The target is a bacterial pseudouridine 5-phosphate glycosidase.

Target sequence: MNFSQEVTTAKQQGKPIVALESTIISHGMPYPQNVKMAKTVEDIIRKEGAIPATIAIIDGKIKIGLEEDELELLASSSEVIKVSRRDLAETIATNRIGANHCSFNNDFVLN

Starting nanobody, numbered sequentially along the chain: DVQLQASGGGSVQAGGSLRLSCVASQNLLSLNGIGWYRQVPGSQRERVALIIKGHIKYAGSVEGRFTISRDNAKNSIYLQMNNLKPEDSAVYYCRAMYRSLYWGQGTQVTVSS

Modelled complex:
């Protein structure tokens, strides 16, 4: 698993981290409206005193919190797979980009 | 895996022009995005120009002076840099977005006053 720098810092500082599903970004809206919406949601979460952590599978790794270019990749790719837990191993093995549903998110939040 | 080779860097006086080239190992039409970043020693790489899904984005500091373009037949993108300033001096990298994020090797641009 890889944590973004913002999430890594938040873990060290004990700040609350909010896991976010990624399928609305990859499949719910067209580019570039999807990335604009994602950044707006992230800003709202930060204003509330928490740290957003959008979860996706990129480069065979579970990403917890996305850097800006990773968000752009997720938002622009036509090859993003919607991933449940049963699809996780296949997505990693085939080196595909995966977007997660809410059912993953609780497994990755660290309190 | 996407391989990228950037070239065309060099030294130029302020006000001058350079054209950078980047050749991709894959068909450009298969990529989600491709573009140019630059890095000054001691700093993080910064986005200069990017094509994503047909949308072109420029850094504010280069808008109006730099133009990104592509040649799909040659699997190449270009950065035409006009009215160069000393603050444009950096190592320039191309980056592709496909199944992951990929960097090319850098090419040095040096702008003297």
């Amino acid at each position: 698993m890889n944590f973004s720098q913002e999430v890594t810092t938040a873990k060290q500082q004990g700040k609350p981290i909010v896991a976010l599903e990624s399928t609305i970004i990859s499949h719910g809206m067209p580019y570039p409206q999807n990335v604009k919406m994602a950044k707006t949601v992230e800003d709202i979460i930060r204003k509330e005193g928490a740290i957003p952590a959008t979860i996706a599978i990129i480069d065979g790794k579970i990403k917890i919190g996305l850097e800006e270019d990773e968000l752009e990749l997720l938002a622009s790719s036509s090859e993003v797979i919607k991933v449940s837990r049963r699809d996780l191993a296949e997505t990693i093995a085939t080196n595909r980009i995966g977007a997660n549903h809410c059912s993953f998110n609780n497994d990755f939040v660290l309190n | 895996d996407v391989q990228l080779q950037a070239s065309g860097g060099g030294s130029v006086q302020a006000g001058g022009s350079l054209r950078l080239s980047c050749v991709a190992s894959q068909n450009l039409l298969s990529l989600n995005g491709i573009g140019w970043y630059r890095q000054v020693p001691g700093s993080q790489r910064e986005r200069v120009a990017l094509i994503i899904k047909g949308h072109i984005k420029y850094a504010g500091s280069v808008e109006g002076r730099f133009t990104i373009s592509r040649d799909n037949a040659k699997n190449s993108i270009y950065l035409q840099m006009n009215n160069l300033k000393p603050e444009d001096s950096a190592v320039y990298y191309c980056r592709a977005m496909y199944r992951s994020l990929y960097w090319g090797q850098g090419t040095q641009v040096t702008v003297s006053s």

All structures and binding changes described here were computed, and none was measured in the lab.

The first trial changed the binder's Arg99 to Val and Ser100 to Gln, and binding was predicted to drop sharply. In the starting design, these CDR3 residues had formed a salt bridge with target Glu79 and rested against target Asp59, respectively. The variant had no reliable pose. Losing the charge pair may have mattered, but the two mutations could not be separated.

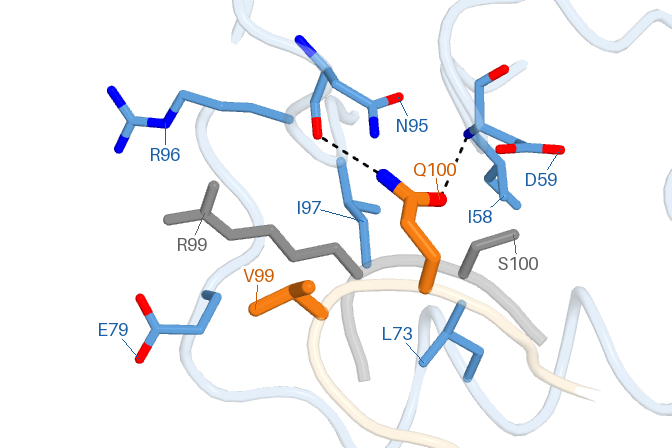
Arg99 to Val and Ser100 to Gln near target Asp59 and Glu79, with old side chains gray, new ones orange and target residues blue. Each close-up shows one of several predicted models, with close polar atoms joined by dashes; only those that persist from model to model count as bonds in the text.

The variant with Met97 to Leu and Leu101 to Phe, both in CDR3, was predicted to bind less strongly than the working design, still the starting sequence. Position 97 traded contact with target Asp69 for Leu73, while Phe101 touched Asp69, Glu70 and Leu73 just as leucine had. The larger ring therefore reached no new partner.

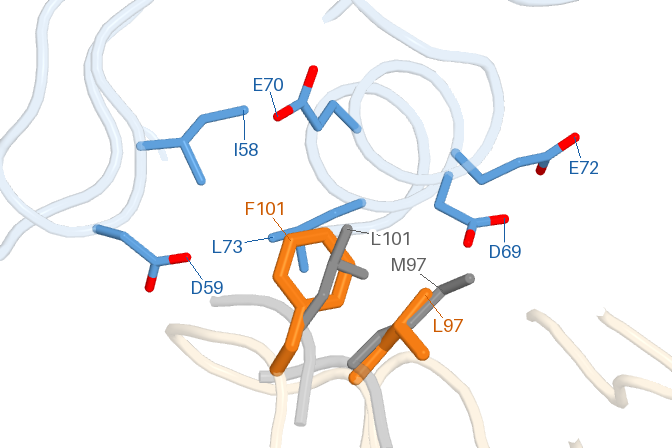
Met97 to Leu and Leu101 to Phe near target Asp69, Glu70 and Leu73.

With Asn32 to Pro in CDR1 and His55 to Tyr in CDR2, the modelled interaction benefited, and both mutations entered the working design. Each position kept its target partners: Ser76 and Ser77 for Pro32, Tyr31 and Pro32 for Tyr55. Elsewhere, binder Tyr98 gained a backbone hydrogen bond to target Ser77, binder Tyr98 and Arg99 settled against Glu79, and binder Leu101 left Glu70. Proline may have stiffened its loop and tyrosine may have covered the target's rings better, but neither could be credited alone.

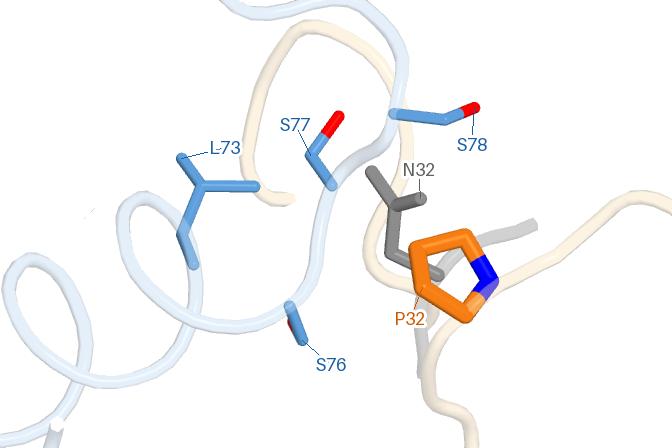
Asn32 to Pro beside target Ser76 and Ser77.

Tyr98 to Ile left the nanobody a much weaker predicted binder, with no dependable pose. This CDR3 tyrosine had lain against target Glu79 while its backbone bonded to Ser77. Isoleucine has the same backbone groups, so the likelier problem was replacing the phenol side chain.

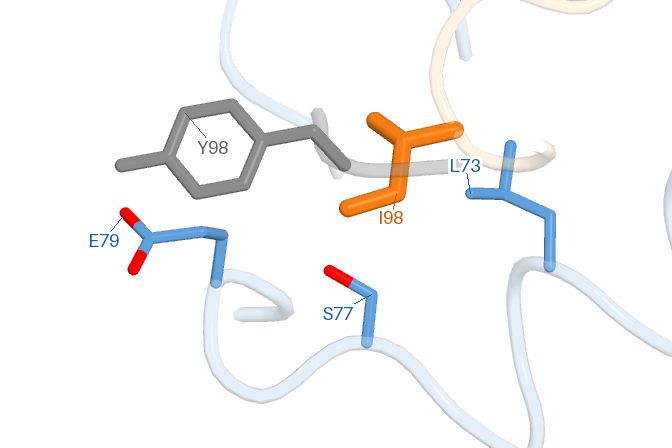
Tyr98 to Ile, overlaid on the earlier pose, near target Ser77 and Glu79.

Ile52 to Leu in CDR2, together with Arg99 to Lys, greatly weakened predicted binding. Ile52 had packed against target Tyr31 and Glu72, and Arg99 against Glu79. Although the mutations preserved hydrophobicity and charge, no convincing complex emerged, suggesting that exact shape mattered at one or both sites.

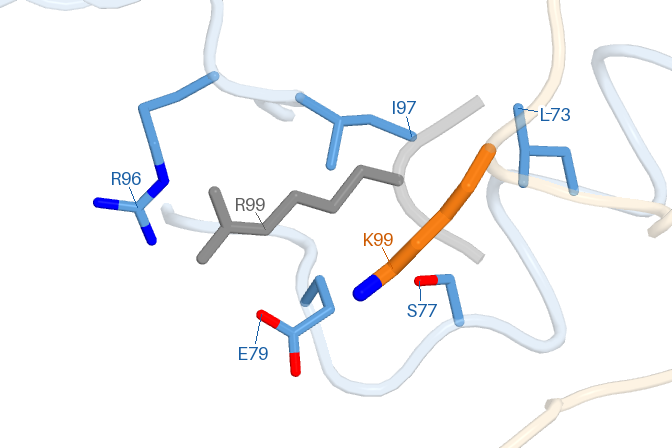
Arg99 to Lys, overlaid on the earlier pose, near target Glu79 and Arg96.

When Lys57 to Arg in CDR2 and Arg95 to Lys in CDR3 were applied, predicted binding stayed about flat, and neither was kept. Arg57 retained the salt bridge to target Glu72 and added a hydrogen bond to Tyr31. Lys95 retained the bridge to Asp69 but no longer packed against it. Either positive side chain seemed to serve these acidic helix residues, though opposing effects could have cancelled.

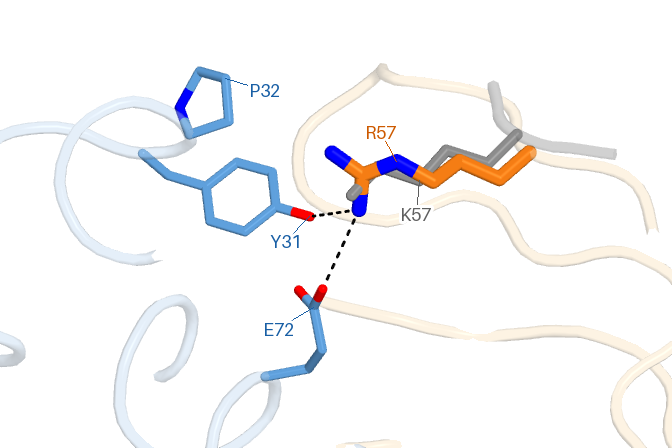
Lys57 to Arg beside target Tyr31 and Glu72.

The variant carrying Tyr98 to Phe and Leu101 to Ala was expected to bind far less strongly than the working design. Tyr98, by target Ser77 and Glu79, lost only its hydroxyl, while Leu101 lost most of the side chain that had covered Asp69 and Leu73. Either loss could explain why the binder could no longer be placed reliably.

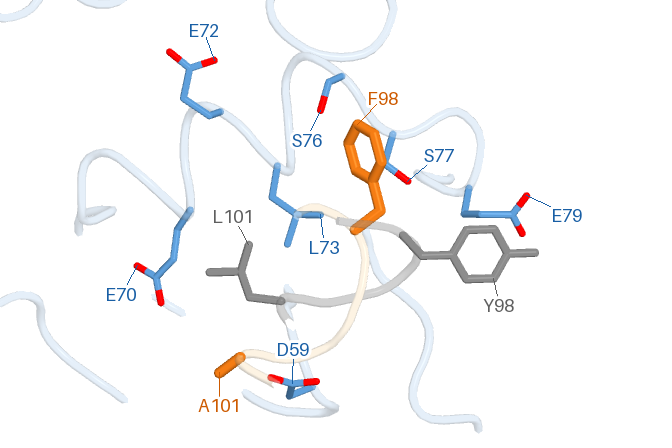
Tyr98 to Phe and Leu101 to Ala, overlaid on the earlier pose, near target Leu73, Ser77 and Glu79.

With Lys53 to Val in CDR2, the computed interaction suffered badly, and the pose became uncertain. The lysine had lain along target Tyr31 and Ser76 without forming a salt bridge. Short, uncharged valine could supply neither its reach nor its amino group.

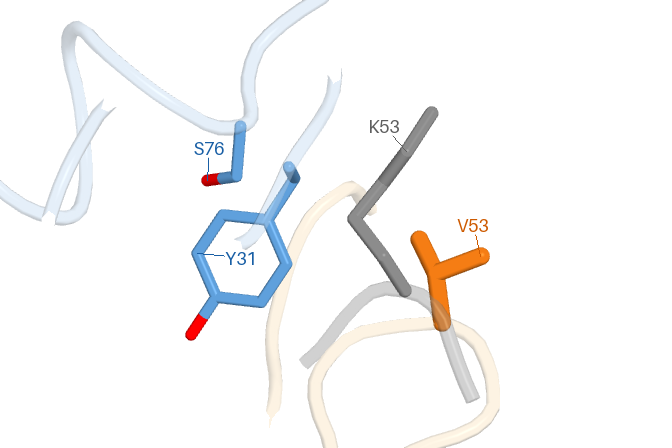
Lys53 to Val, overlaid on the earlier pose, near target Tyr31 and Ser76.

Arg99 to Tyr made for a far weaker binder in the prediction, without a trustworthy pose. Arginine had sat against target Glu79, though also near the like-charged target Arg96. Any relief of that repulsion was apparently outweighed by losing a long, positive side chain beside the glutamate.

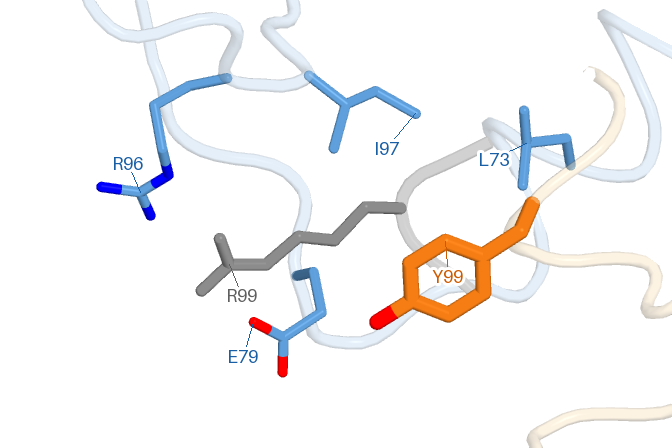
Arg99 to Tyr, overlaid on the earlier pose, near target Glu79 and Arg96.

Binder Pro32 to Arg severely weakened modelled binding. Arginine still touched target Ser76 but lost Ser77, and the whole pose shifted. The binder's framework Arg47 lost its salt bridge to Asp69, and its Ile52 and Lys53 left Tyr31. New contacts from binder Gln44 to target Asn2 and Phe3 did not compensate. Arginine was probably too bulky or flexible for this spot.

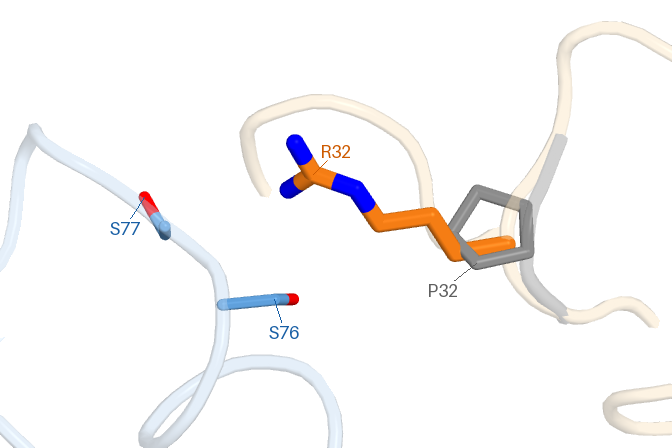
Pro32 to Arg by target Ser76 and Ser77, with the old binder overlaid on the new pose.

Once Lys53 to Met was applied, predicted binding fell steeply, leaving no credible pose. Methionine is nearly as long as lysine and might have covered target Tyr31 and Ser76 similarly. Taken with valine, the result suggested that the charged tip mattered, beyond length alone.

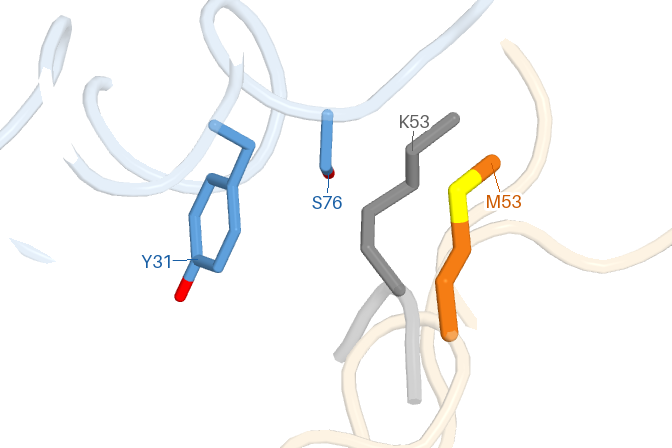
Lys53 to Met, overlaid on the earlier pose, near target Tyr31 and Ser76.

The Leu101 to Lys variant appeared in the model to bind much less strongly than the working design. Leucine had packed on target Asp69 and Leu73. Lysine might have seemed a good match for the aspartate, but no firm pose was found, so hydrophobic contact with Leu73 probably counted for more.

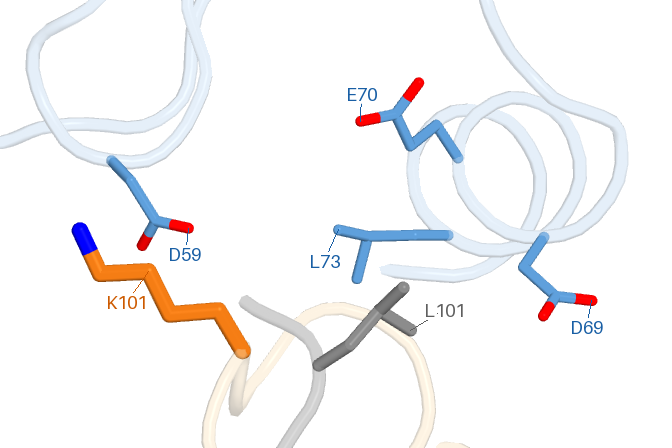
Leu101 to Lys, overlaid on the earlier pose, near target Asp69 and Leu73.

With Ile52 to Leu and Arg99 to Met, the predicted interaction suffered heavily. The original residues had contacted target Tyr31, Glu72 and Glu79, whereas the variant could not be positioned with confidence. Methionine removed the charge at 99, but Leu52, never tested alone, might also have been responsible.

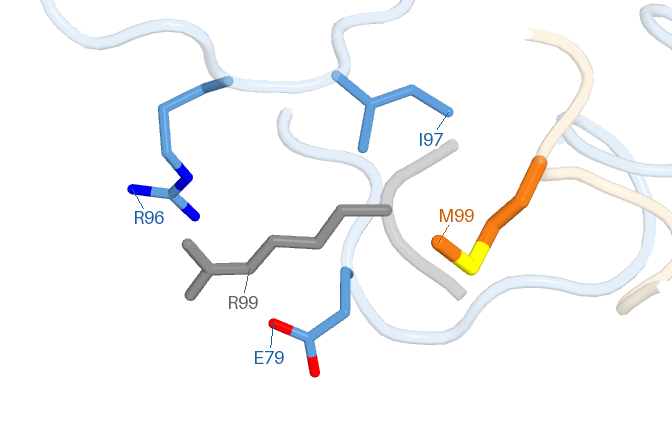
Arg99 to Met, overlaid on the earlier pose, near target Glu79 and Arg96.

Ser100 to Ile left a weaker predicted binder. In the working design, serine hydrogen-bonded to target Asp59, whereas isoleucine merely leaned against it. Replacing a hydroxyl with hydrocarbon probably left the carboxylate short of a polar partner.

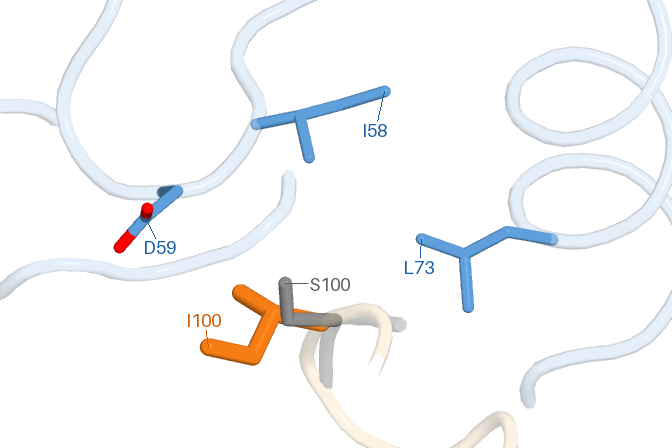
Ser100 to Ile beside target Ile58 and Asp59.

Binder Pro32 to Ile, combined with Leu101 to His, markedly weakened computed binding and gave no reliable pose. The mutations removed the rigid ring beside target Ser76 and Ser77 and put a polar ring where leucine had met Asp69 and Leu73. Their separate effects remained unknown.

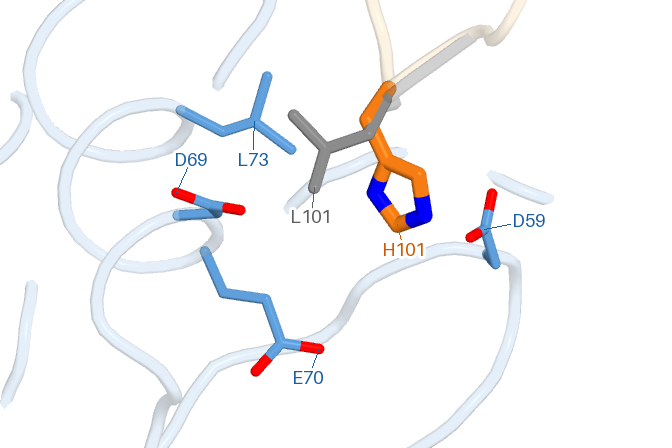
Leu101 to His, overlaid on the earlier pose, near target Asp69 and Leu73.

When Tyr98 to Asn was applied, binding was predicted to go far down, and the pose was again unresolved. Neither polar asparagine nor hydrophobic isoleucine had substituted for tyrosine, suggesting that its large ring helped seat CDR3 against target Ser77 and Glu79.

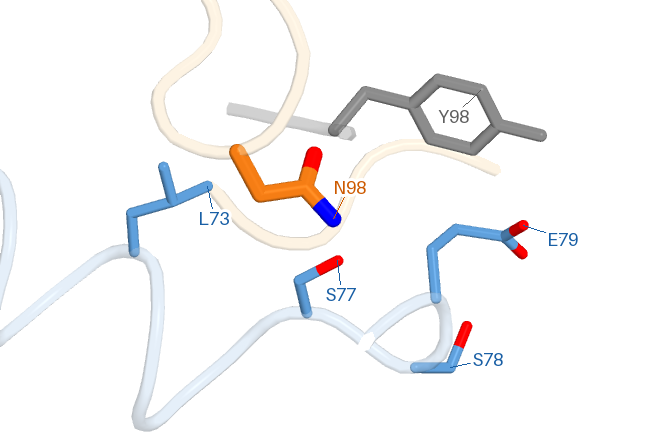
Tyr98 to Asn, overlaid on the earlier pose, near target Ser77 and Glu79.

The Arg99 to Ile variant was predicted to bind far less strongly than the working design, with no convincing pose. Like the tyrosine result, this pointed to a need for arginine's charge or shape beside target Glu79.

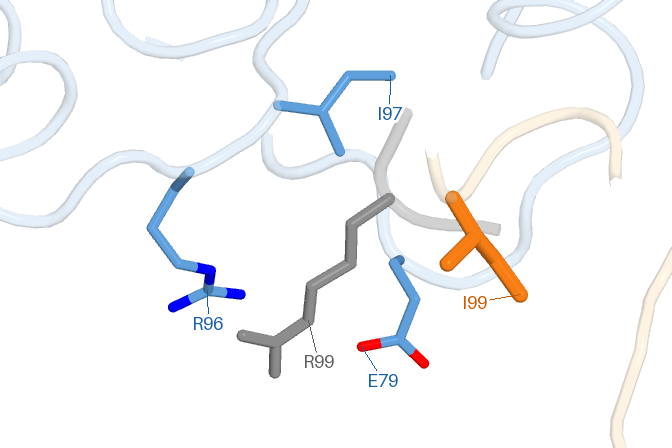
Arg99 to Ile, overlaid on the earlier pose, near target Glu79 and Arg96.

With Met97 to Phe, the modelled interaction benefited, and the mutation joined the working design. Methionine had touched target Glu72 and Leu73, and phenylalanine also reached Asp69, probably covering the helix face more fully. Binder Leu101 regained Glu70, and binder Arg99 was no longer close to target Arg96, although binder Arg95 stopped packing on Asp69.

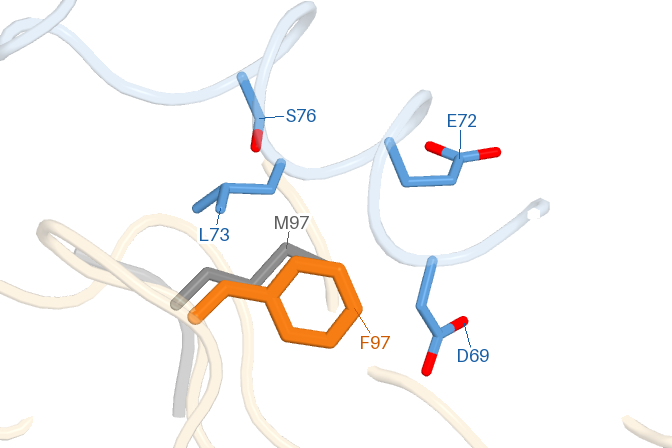
Met97 to Phe against target Asp69, Glu72 and Leu73.

Phe97 to Leu left the nanobody a much weaker binder by prediction. Leucine kept target Glu72 and Leu73 but lost Asp69. Binder Tyr98 also lost its backbone bond to Ser77, and Arg99 its packing on Glu79, while Ser100 gained packing on Asp59. The aromatic ring seemed to help position the neighboring loop residues.

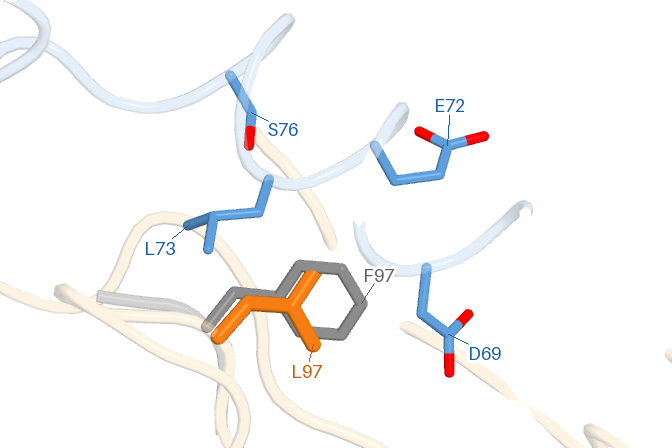
Phe97 to Leu near target Asp69, Glu72 and Leu73.

The best design overall carried Asn32 to Pro, His55 to Tyr and Met97 to Phe. It had a confidently modelled interface and was predicted to bind far better than the starting nanobody.

Final sequence: DVQLQASGGGSVQAGGSLRLSCVASQNLLSLPGIGWYRQVPGSQRERVALIIKGYIKYAGSVEGRFTISRDNAKNSIYLQMNNLKPEDSAVYYCRAFYRSLYWGQGTQVTVSS

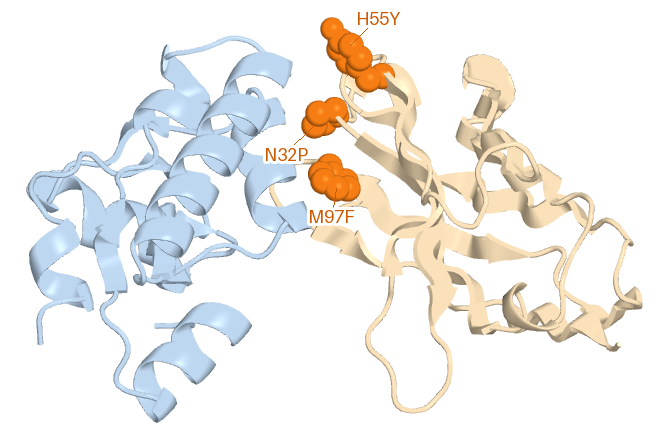
The final complex, with the target pale blue, the binder pale orange and the side chains that differ from the start as orange spheres.

The predictions favor a binder that meets the target's acidic helix with positive charges and hydrophobic cover. Binder Arg47 pairs with Glu68 and Asp69, Arg95 with Asp69, and Lys57 with Glu72, while Tyr37 hydrogen-bonds to Asp69. Exchanging lysine and arginine at 57 and 95 together appears tolerable. Over target Leu73, the preferred residues are aromatic Phe97 and aliphatic Leu101.

Around target Tyr31, the predictions favor binder Ile52, charged Lys53 and Tyr55. Along target Ser76, Ser77 and Glu79, they favor compact Pro32, aromatic Tyr98 and salt-bridging Arg99, though Ile52 and Tyr55 were never tested in isolation. Serine is preferred to isoleucine at 100, despite making no contact in the final model. The changes to avoid are arginine at 32, uncharged residues at 53 or 99, leucine at 97, loss of the ring at 98, and lysine at 101.